Designing a minibinder against LivG

The target is LivG from Actinomycetota, the ATP-binding protein of a branched-chain amino acid transporter. Its site is a patchwork of loops, strands and helices, with aromatic side chains among charged and polar ones. The 94-residue binder lies against it mainly through its second and third helices.

Target sequence: MSVLLEVQEVTKRFAGVTALDGLSLAVPEGSITSVIGPNGSGKTSLMNVITGFYQADGGSVQLRGKELVGLASHRIARAGVTRTFQHIRLFRELSVFDNVLVGAERVSPRGARQRAQALLERLGLQDRAHLRADALPYGHQRRLEIARGLAAEPALLVLDEPAAGMNASEKLALDALLRDVRQQGVTLLLVEHDMELIMGISDHVAAINFGRLLASGTPEAVRRHPQVIEAYLGREHEPETRH

Starting binder: DDDDDDDEEELEEVVEEMKEELEKVKKKVKEMFVNGELKDVDEVQDEMIEEADKILEKIYKKYGISLSLLLMIFVEIMAKVFEPLVQKIYKLMQ

Nothing here is measured: the structures and the verdicts on binding are all computed predictions. Each mutant is built from, and compared with, the best design so far, called the parent sequence. Target residues are marked as such, and all others are the binder's.

1. With phenylalanine in place of Tyr60, leucine in place of both Met72 and Glu76, and aspartate in place of Glu83, predicted affinity is far lower. The mutant has no reliable binding arrangement. In the parent sequence, Tyr60 rests on target Phe91, Met72 and Glu76 meet target His74, and Glu83 forms a salt bridge with target Lys12. Leucine cannot keep Glu76's hydrogen bond, and aspartate may be too short for the bridge, but neither can be blamed alone.

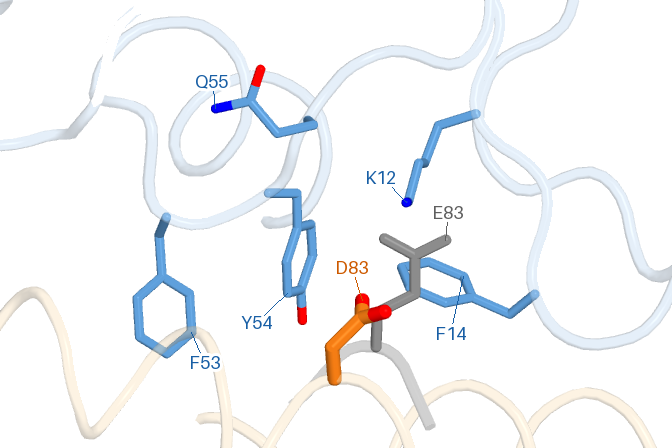
Aspartate in place of Glu83 near target Lys12, Phe14 and Tyr54, with the old side chain gray, the new one orange and target residues blue. Only one of the repeated predictions is pictured each time, with dashes for its possible hydrogen bonds; the text goes by what most predictions agree on, which may be fewer bonds.

2. Serine in place of Gln94 leaves predicted affinity essentially unchanged. This last residue of the chain loses its hydrogen bond to the backbone of target Ala15, which suggests the bond contributes little. The parent sequence stays.

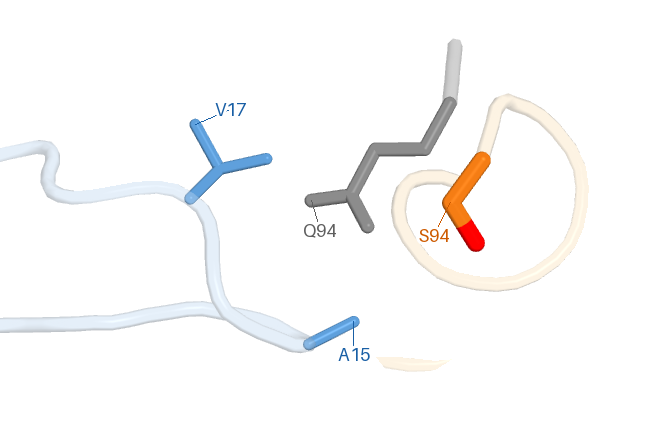
Serine in place of Gln94, with target Ala15 and Val17.

3. This mutant has leucine in place of Asp53, proline in place of Lys61, lysine in place of Val75 and methionine in place of Gln87. It underperforms badly in silico, finding no dependable placement. Proline removes Lys61's salt bridge with target Glu93 and may distort the second helix, while lysine brings charge to where Val75 meets target Phe53 and Ser73. Either could obscure any effect of the other two mutations.

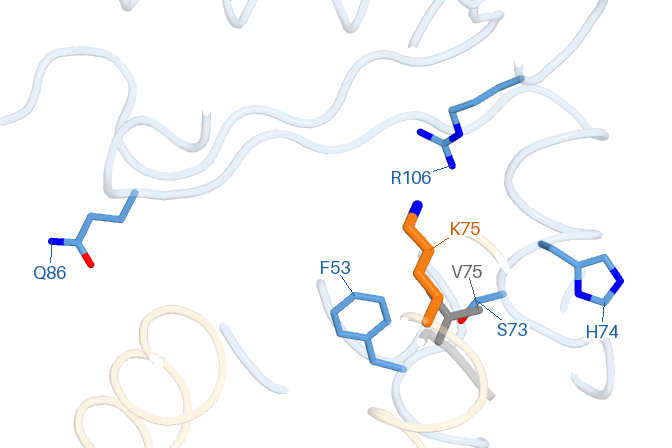
Lysine in place of Val75, near target Phe53, Ser73 and His74.

4. For methionine in place of Asp53, the predicted effect is strongly positive. The aspartate only grazes the target loop around Arg89, whereas methionine lies against target Arg89 and Phe91. A flexible, nonpolar side chain plausibly suits both the aromatic ring and the arginine's hydrocarbon stem. Neighbors adjust too: Asp46 and Ile49 engage target Arg89, Gln45 trades target Thr44 and Tyr54 for a hydrogen bond to target Asn48, and Asp42 releases target Gly40. This becomes the parent sequence.

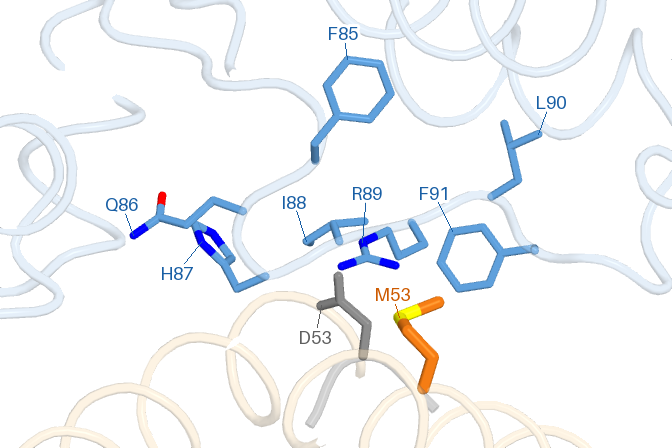
Methionine in place of Asp53, beside target Phe85, Arg89 and Phe91.

5. Glutamate in place of Asp42, phenylalanine in place of Glu50, aspartate in place of Lys61 and tyrosine in place of Glu83 together lower predicted affinity. Tyrosine still hydrogen-bonds to target Lys12, but the salt bridges from positions 61 and 83 are gone, as is Asp46's with target Arg89. Glu42 also sits near the like-charged target Glu161. Poorer charge matching is a likely explanation.

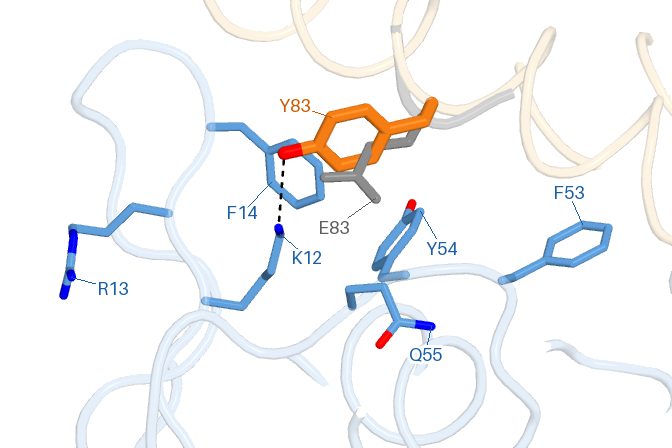
Tyrosine in place of Glu83, with target Lys12, Phe14 and Tyr54.

6. With glutamate in place of Asp40, aspartate in place of Glu57, asparagine in place of Glu76 and serine in place of Glu83, the predicted effect is strongly negative. Position 40 stays clear of the target, but the three shortened side chains all lose their hold. Asp57 leaves target Phe91 and Arg92, Asn76 loses hydrogen bonds to target Ser73 and His74, and Ser83 cannot bridge to target Lys12. Lost reach probably matters.

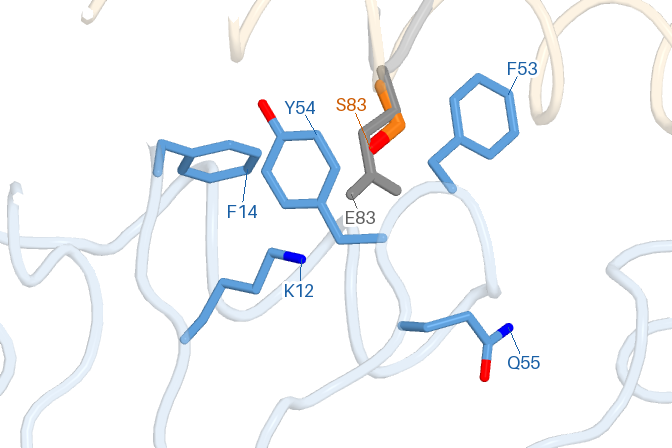
Serine in place of Glu83, near target Lys12, Phe14 and Gln55.

7. A mutant with phenylalanine in place of Asp46, glutamine in place of Glu47, threonine in place of Ile49 and lysine in place of Glu83 underperforms in silico. Phe46 settles against target Gln86, His87 and Arg89 but gives up a salt bridge, and Thr49 meets target Phe85 instead of Arg89. Lys83 puts a positive charge beside target Lys12, plausibly turning attraction into repulsion.

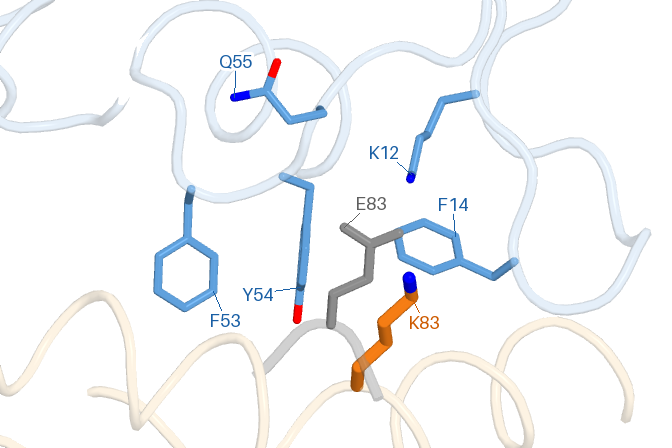
Lysine in place of Glu83, beside target Lys12 and Tyr54.

8. Next come tryptophan in place of Lys61, proline in place of Phe82, phenylalanine in place of Glu83 and asparagine in place of Gln87. Predicted affinity is much lower, and no convincing complex emerges. The mutations remove the charges that pair with target Glu93 and Lys12, along with the ring that rests on target Tyr54. Proline may also kink the third helix.

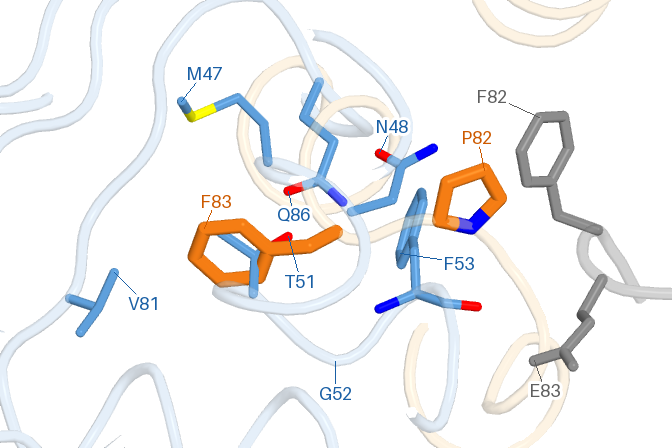
Phenylalanine in place of Glu83 and proline in place of Phe82, overlaid on the parent's pose near target Asn48, Gly52 and Phe53.

9. The predicted effect of leucine in place of Val41, arginine in place of Glu57, proline in place of Phe74 and threonine in place of Val75 is sharply negative. The binder's position becomes uncertain, although arginine might seem a good match for nearby target Glu93. Phe74 has no lasting target contact to lose, so if proline is responsible, it probably acts by disrupting the third helix.

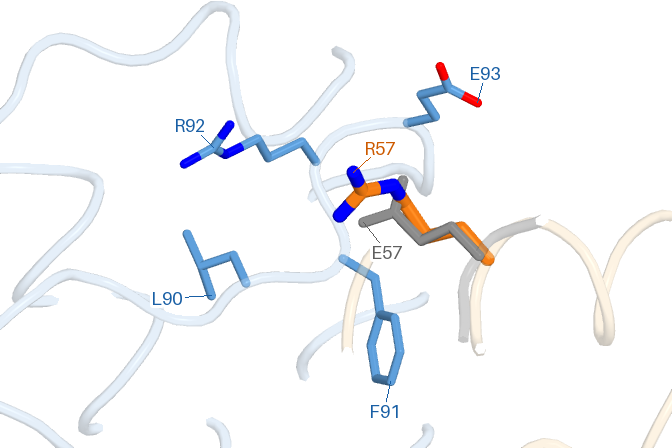
Arginine in place of Glu57, with target Phe91, Arg92 and Glu93.

10. Aspartate in place of Gln45 gives far lower predicted affinity, with no trustworthy docked structure. Here a single mutation is responsible. Glutamine hydrogen-bonds to target Asn48, while aspartate is shorter, charged and unable to donate a hydrogen bond from its side chain. The position seems to suit a neutral, polar residue with some reach.

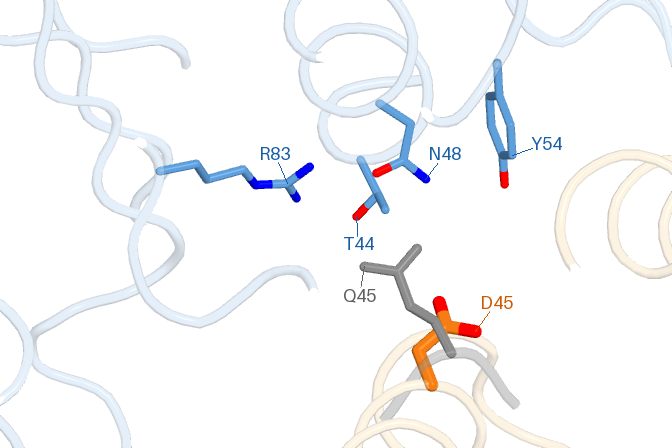
Aspartate in place of Gln45, overlaid on the parent's pose near target Thr44, Asn48 and Tyr54.

11. Carrying glutamate in place of Asp46, proline in place of Met53, asparagine in place of Leu67 and isoleucine in place of Leu71, this mutant underperforms in silico. Glu46 misses target Arg89, and polar Asn67 leaves the nonpolar patch of target Phe91 and Val102. Ile71 now contacts that patch, apparently without compensating. Pro53 keeps methionine's partners but may strain its helix.

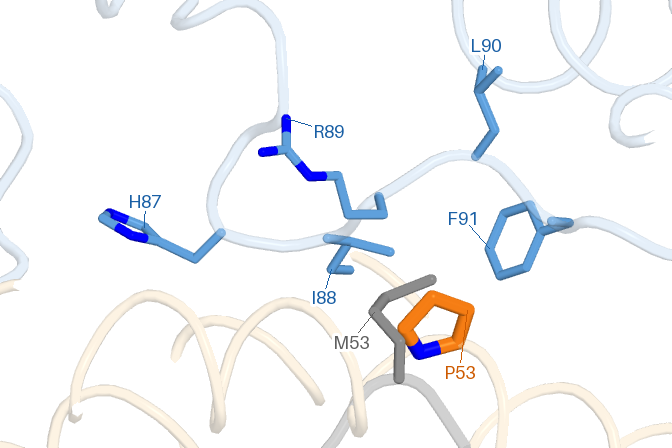
Proline in place of Met53, beside target Arg89 and Phe91.

12. Arginine in place of Asp40 is about neutral in silico. This loop position goes from no lasting contact to merely brushing target Asn39, so its charge seems unimportant. Glu50 gains a salt bridge with target Arg89, to no evident benefit, and the parent sequence is kept.

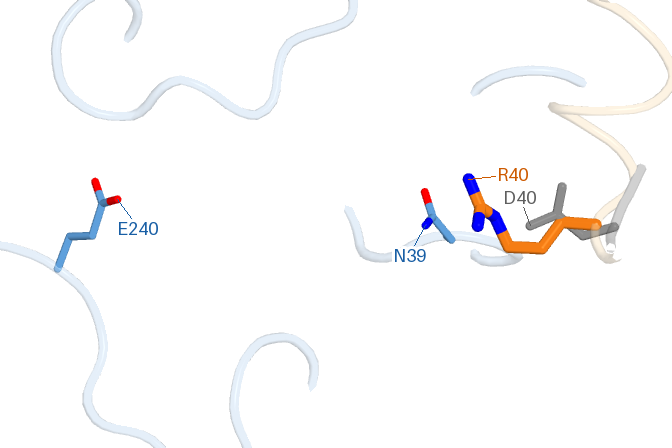
Arginine in place of Asp40, with target Asn39 and Glu240.

13. With alanine in place of both Leu38 and Lys91, tyrosine in place of Met53 and valine in place of Glu57, predicted affinity hardly moves. Tyrosine covers target Arg89 and Phe91 as methionine does, and valine still touches target Phe91. Losing Asp46's salt bridge and Glu57's hydrogen bond may be offset by removing a negative charge near target Glu93. The alanines replace residues with little or no target contact. None of these mutations is retained.

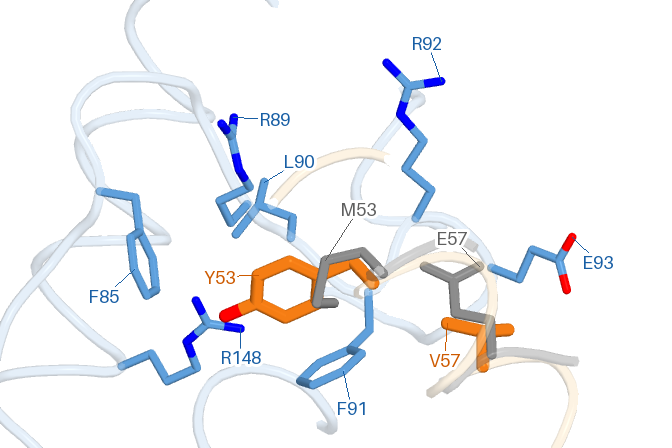
Tyrosine in place of Met53 and valine in place of Glu57, near target Arg89, Phe91 and Glu93.

14. Combining tyrosine in place of Met48, aspartate in place of Glu50, threonine in place of Ser66 and glutamate in place of Gln87 gives a mutant that outperforms the parent sequence in silico. Asp50 forms a new salt bridge with target Arg89. Glu87 keeps glutamine's contact with target Phe14 and its hydrogen bond to the backbone of target Ala15, and now also lies against that alanine. Tyr48 just reaches target Phe53, while Thr66 makes no lasting contact. The credit cannot be divided, and all four mutations enter the parent sequence.

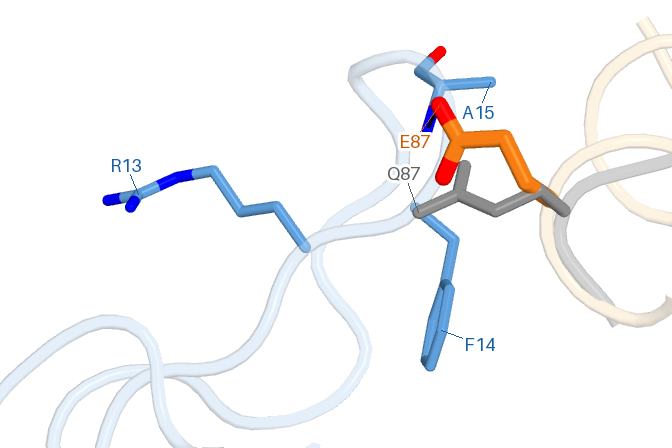
Glutamate in place of Gln87, with target Arg13, Phe14 and Ala15.

15. Serine in place of Val75 makes no appreciable predicted difference and is not adopted. Valine only skims target Phe53 and Ser73 in this parent sequence, and serine still skims the latter. Gln45 and Ile49 pick up target Gln86 as other contacts lapse, apparently an even trade.

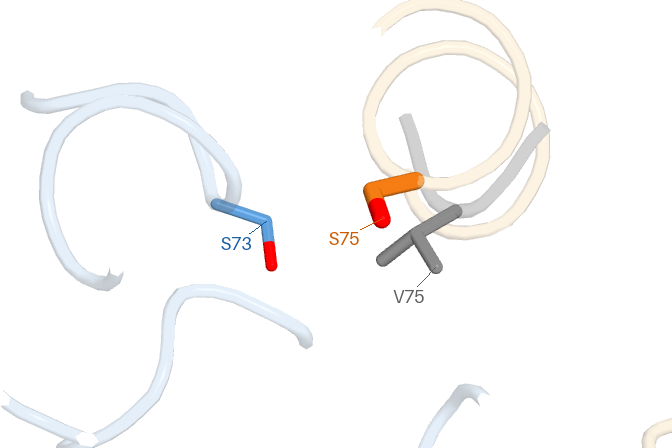
Serine in place of Val75, beside target Ser73.

16. Predicted affinity is far lower with phenylalanine in place of Leu56, glycine in place of Lys61, and isoleucine in place of both Phe82 and Lys91. Positions 56 and 91 keep their partners. Gly61, however, loses the salt bridge with target Glu93 and may loosen the helix. Ile82 touches target Phe53 but no longer Tyr54, suggesting that the broader ring covers this aromatic pair better.

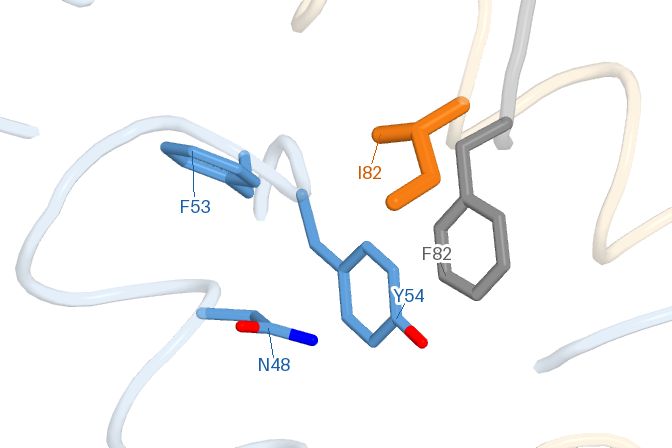
Isoleucine in place of Phe82, near target Asn48, Phe53 and Tyr54.

17. Isoleucine in place of both Gln45 and Leu71, glutamate in place of Asp46 and arginine in place of Gln94 have a large negative predicted effect. Glu46 bridges to target Arg89 and Ile71 meets target Phe91 and Val102, yet hydrogen bonds from positions 42, 45, 76 and 94 disappear. Given mutant 10, losing Gln45's bond to target Asn48 is a reasonable suspect.

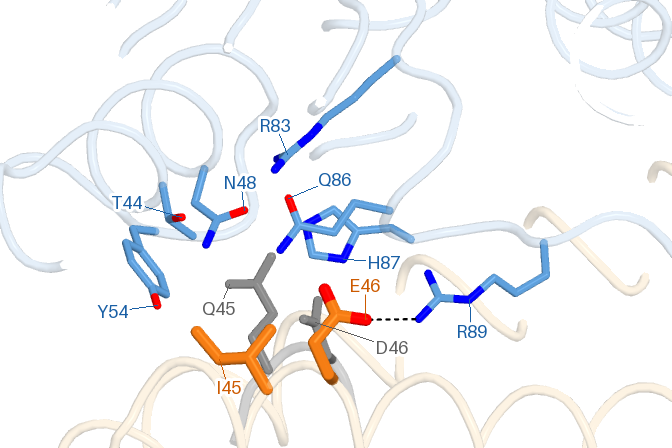
Glutamate in place of Asp46 and isoleucine in place of Gln45, near target Asn48, Tyr54 and Arg89.

18. Phenylalanine in place of Glu57 performs on a par with the parent sequence in silico and is not kept. The ring lies against target Glu93 and Leu94 and removes a pairing of like charges. That may merely balance the loss of a hydrogen bond to the target backbone, contact with target Phe91, and Tyr60's contact with target Leu94.

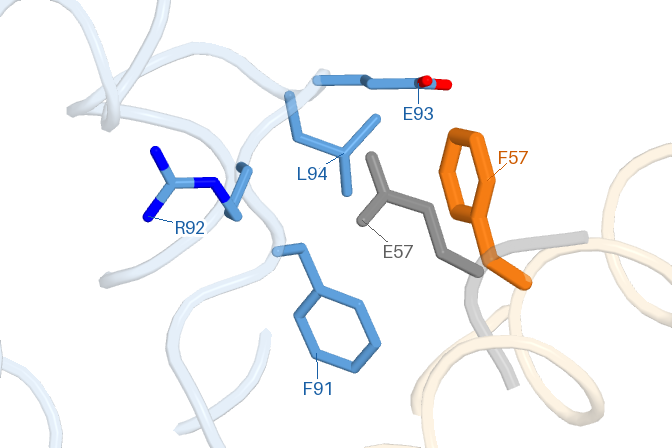
Phenylalanine in place of Glu57, with target Phe91, Glu93 and Leu94.

The best design overall is mutant 14, which carries Tyr48, Asp50, Met53, Thr66 and Glu87. It far outperforms the starting binder in silico, and its interface is predicted with confidence.

Final binder: DDDDDDDEEELEEVVEEMKEELEKVKKKVKEMFVNGELKDVDEVQDEYIDEAMKILEKIYKKYGITLSLLLMIFVEIMAKVFEPLVEKIYKLMQ

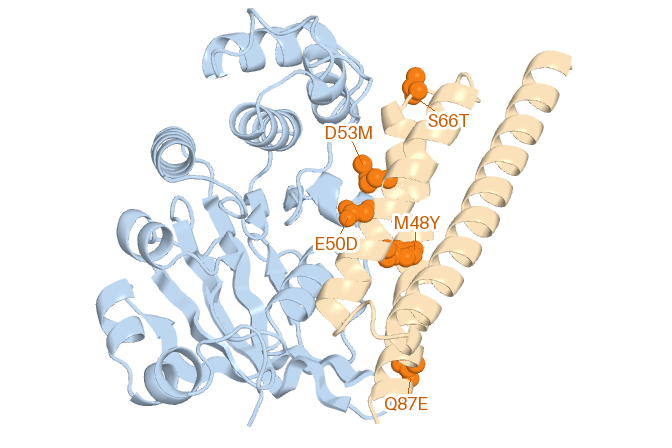
The final complex, with the target pale blue, the binder pale orange and side chains that differ from the start as orange spheres.

For this target, the predictions favor nonpolar cover for the exposed aromatic rings, bordered by matched polar partners. Single mutations give the firmest lessons: methionine at binder position 53, against target Arg89 and Phe91, and glutamine at 45, bonded to target Asn48. Tyrosine at 53 also appears acceptable. The modelled interface further rests on Leu56 and Leu67 against target Phe91, Met78 and Phe82 against target Phe53, and Val86 and Tyr90 against target Phe14.

The favored charges are Glu83 for target Lys12, Lys61 for target Glu93 and Asp50 for target Arg89, with Glu76 hydrogen-bonding near target Ser73 and Glu87 to the backbone of target Ala15. Every mutant replacing Lys61, Glu76 or Glu83 underperforms in silico, though always with other mutations present. Positions 40, 57, 75 and 94 each tolerate at least one quite different residue. The predictions argue against aspartate at 45 and, less directly, against proline or glycine in the binding helices, shortened polar side chains that no longer reach their partners, and a positive charge facing target Lys12.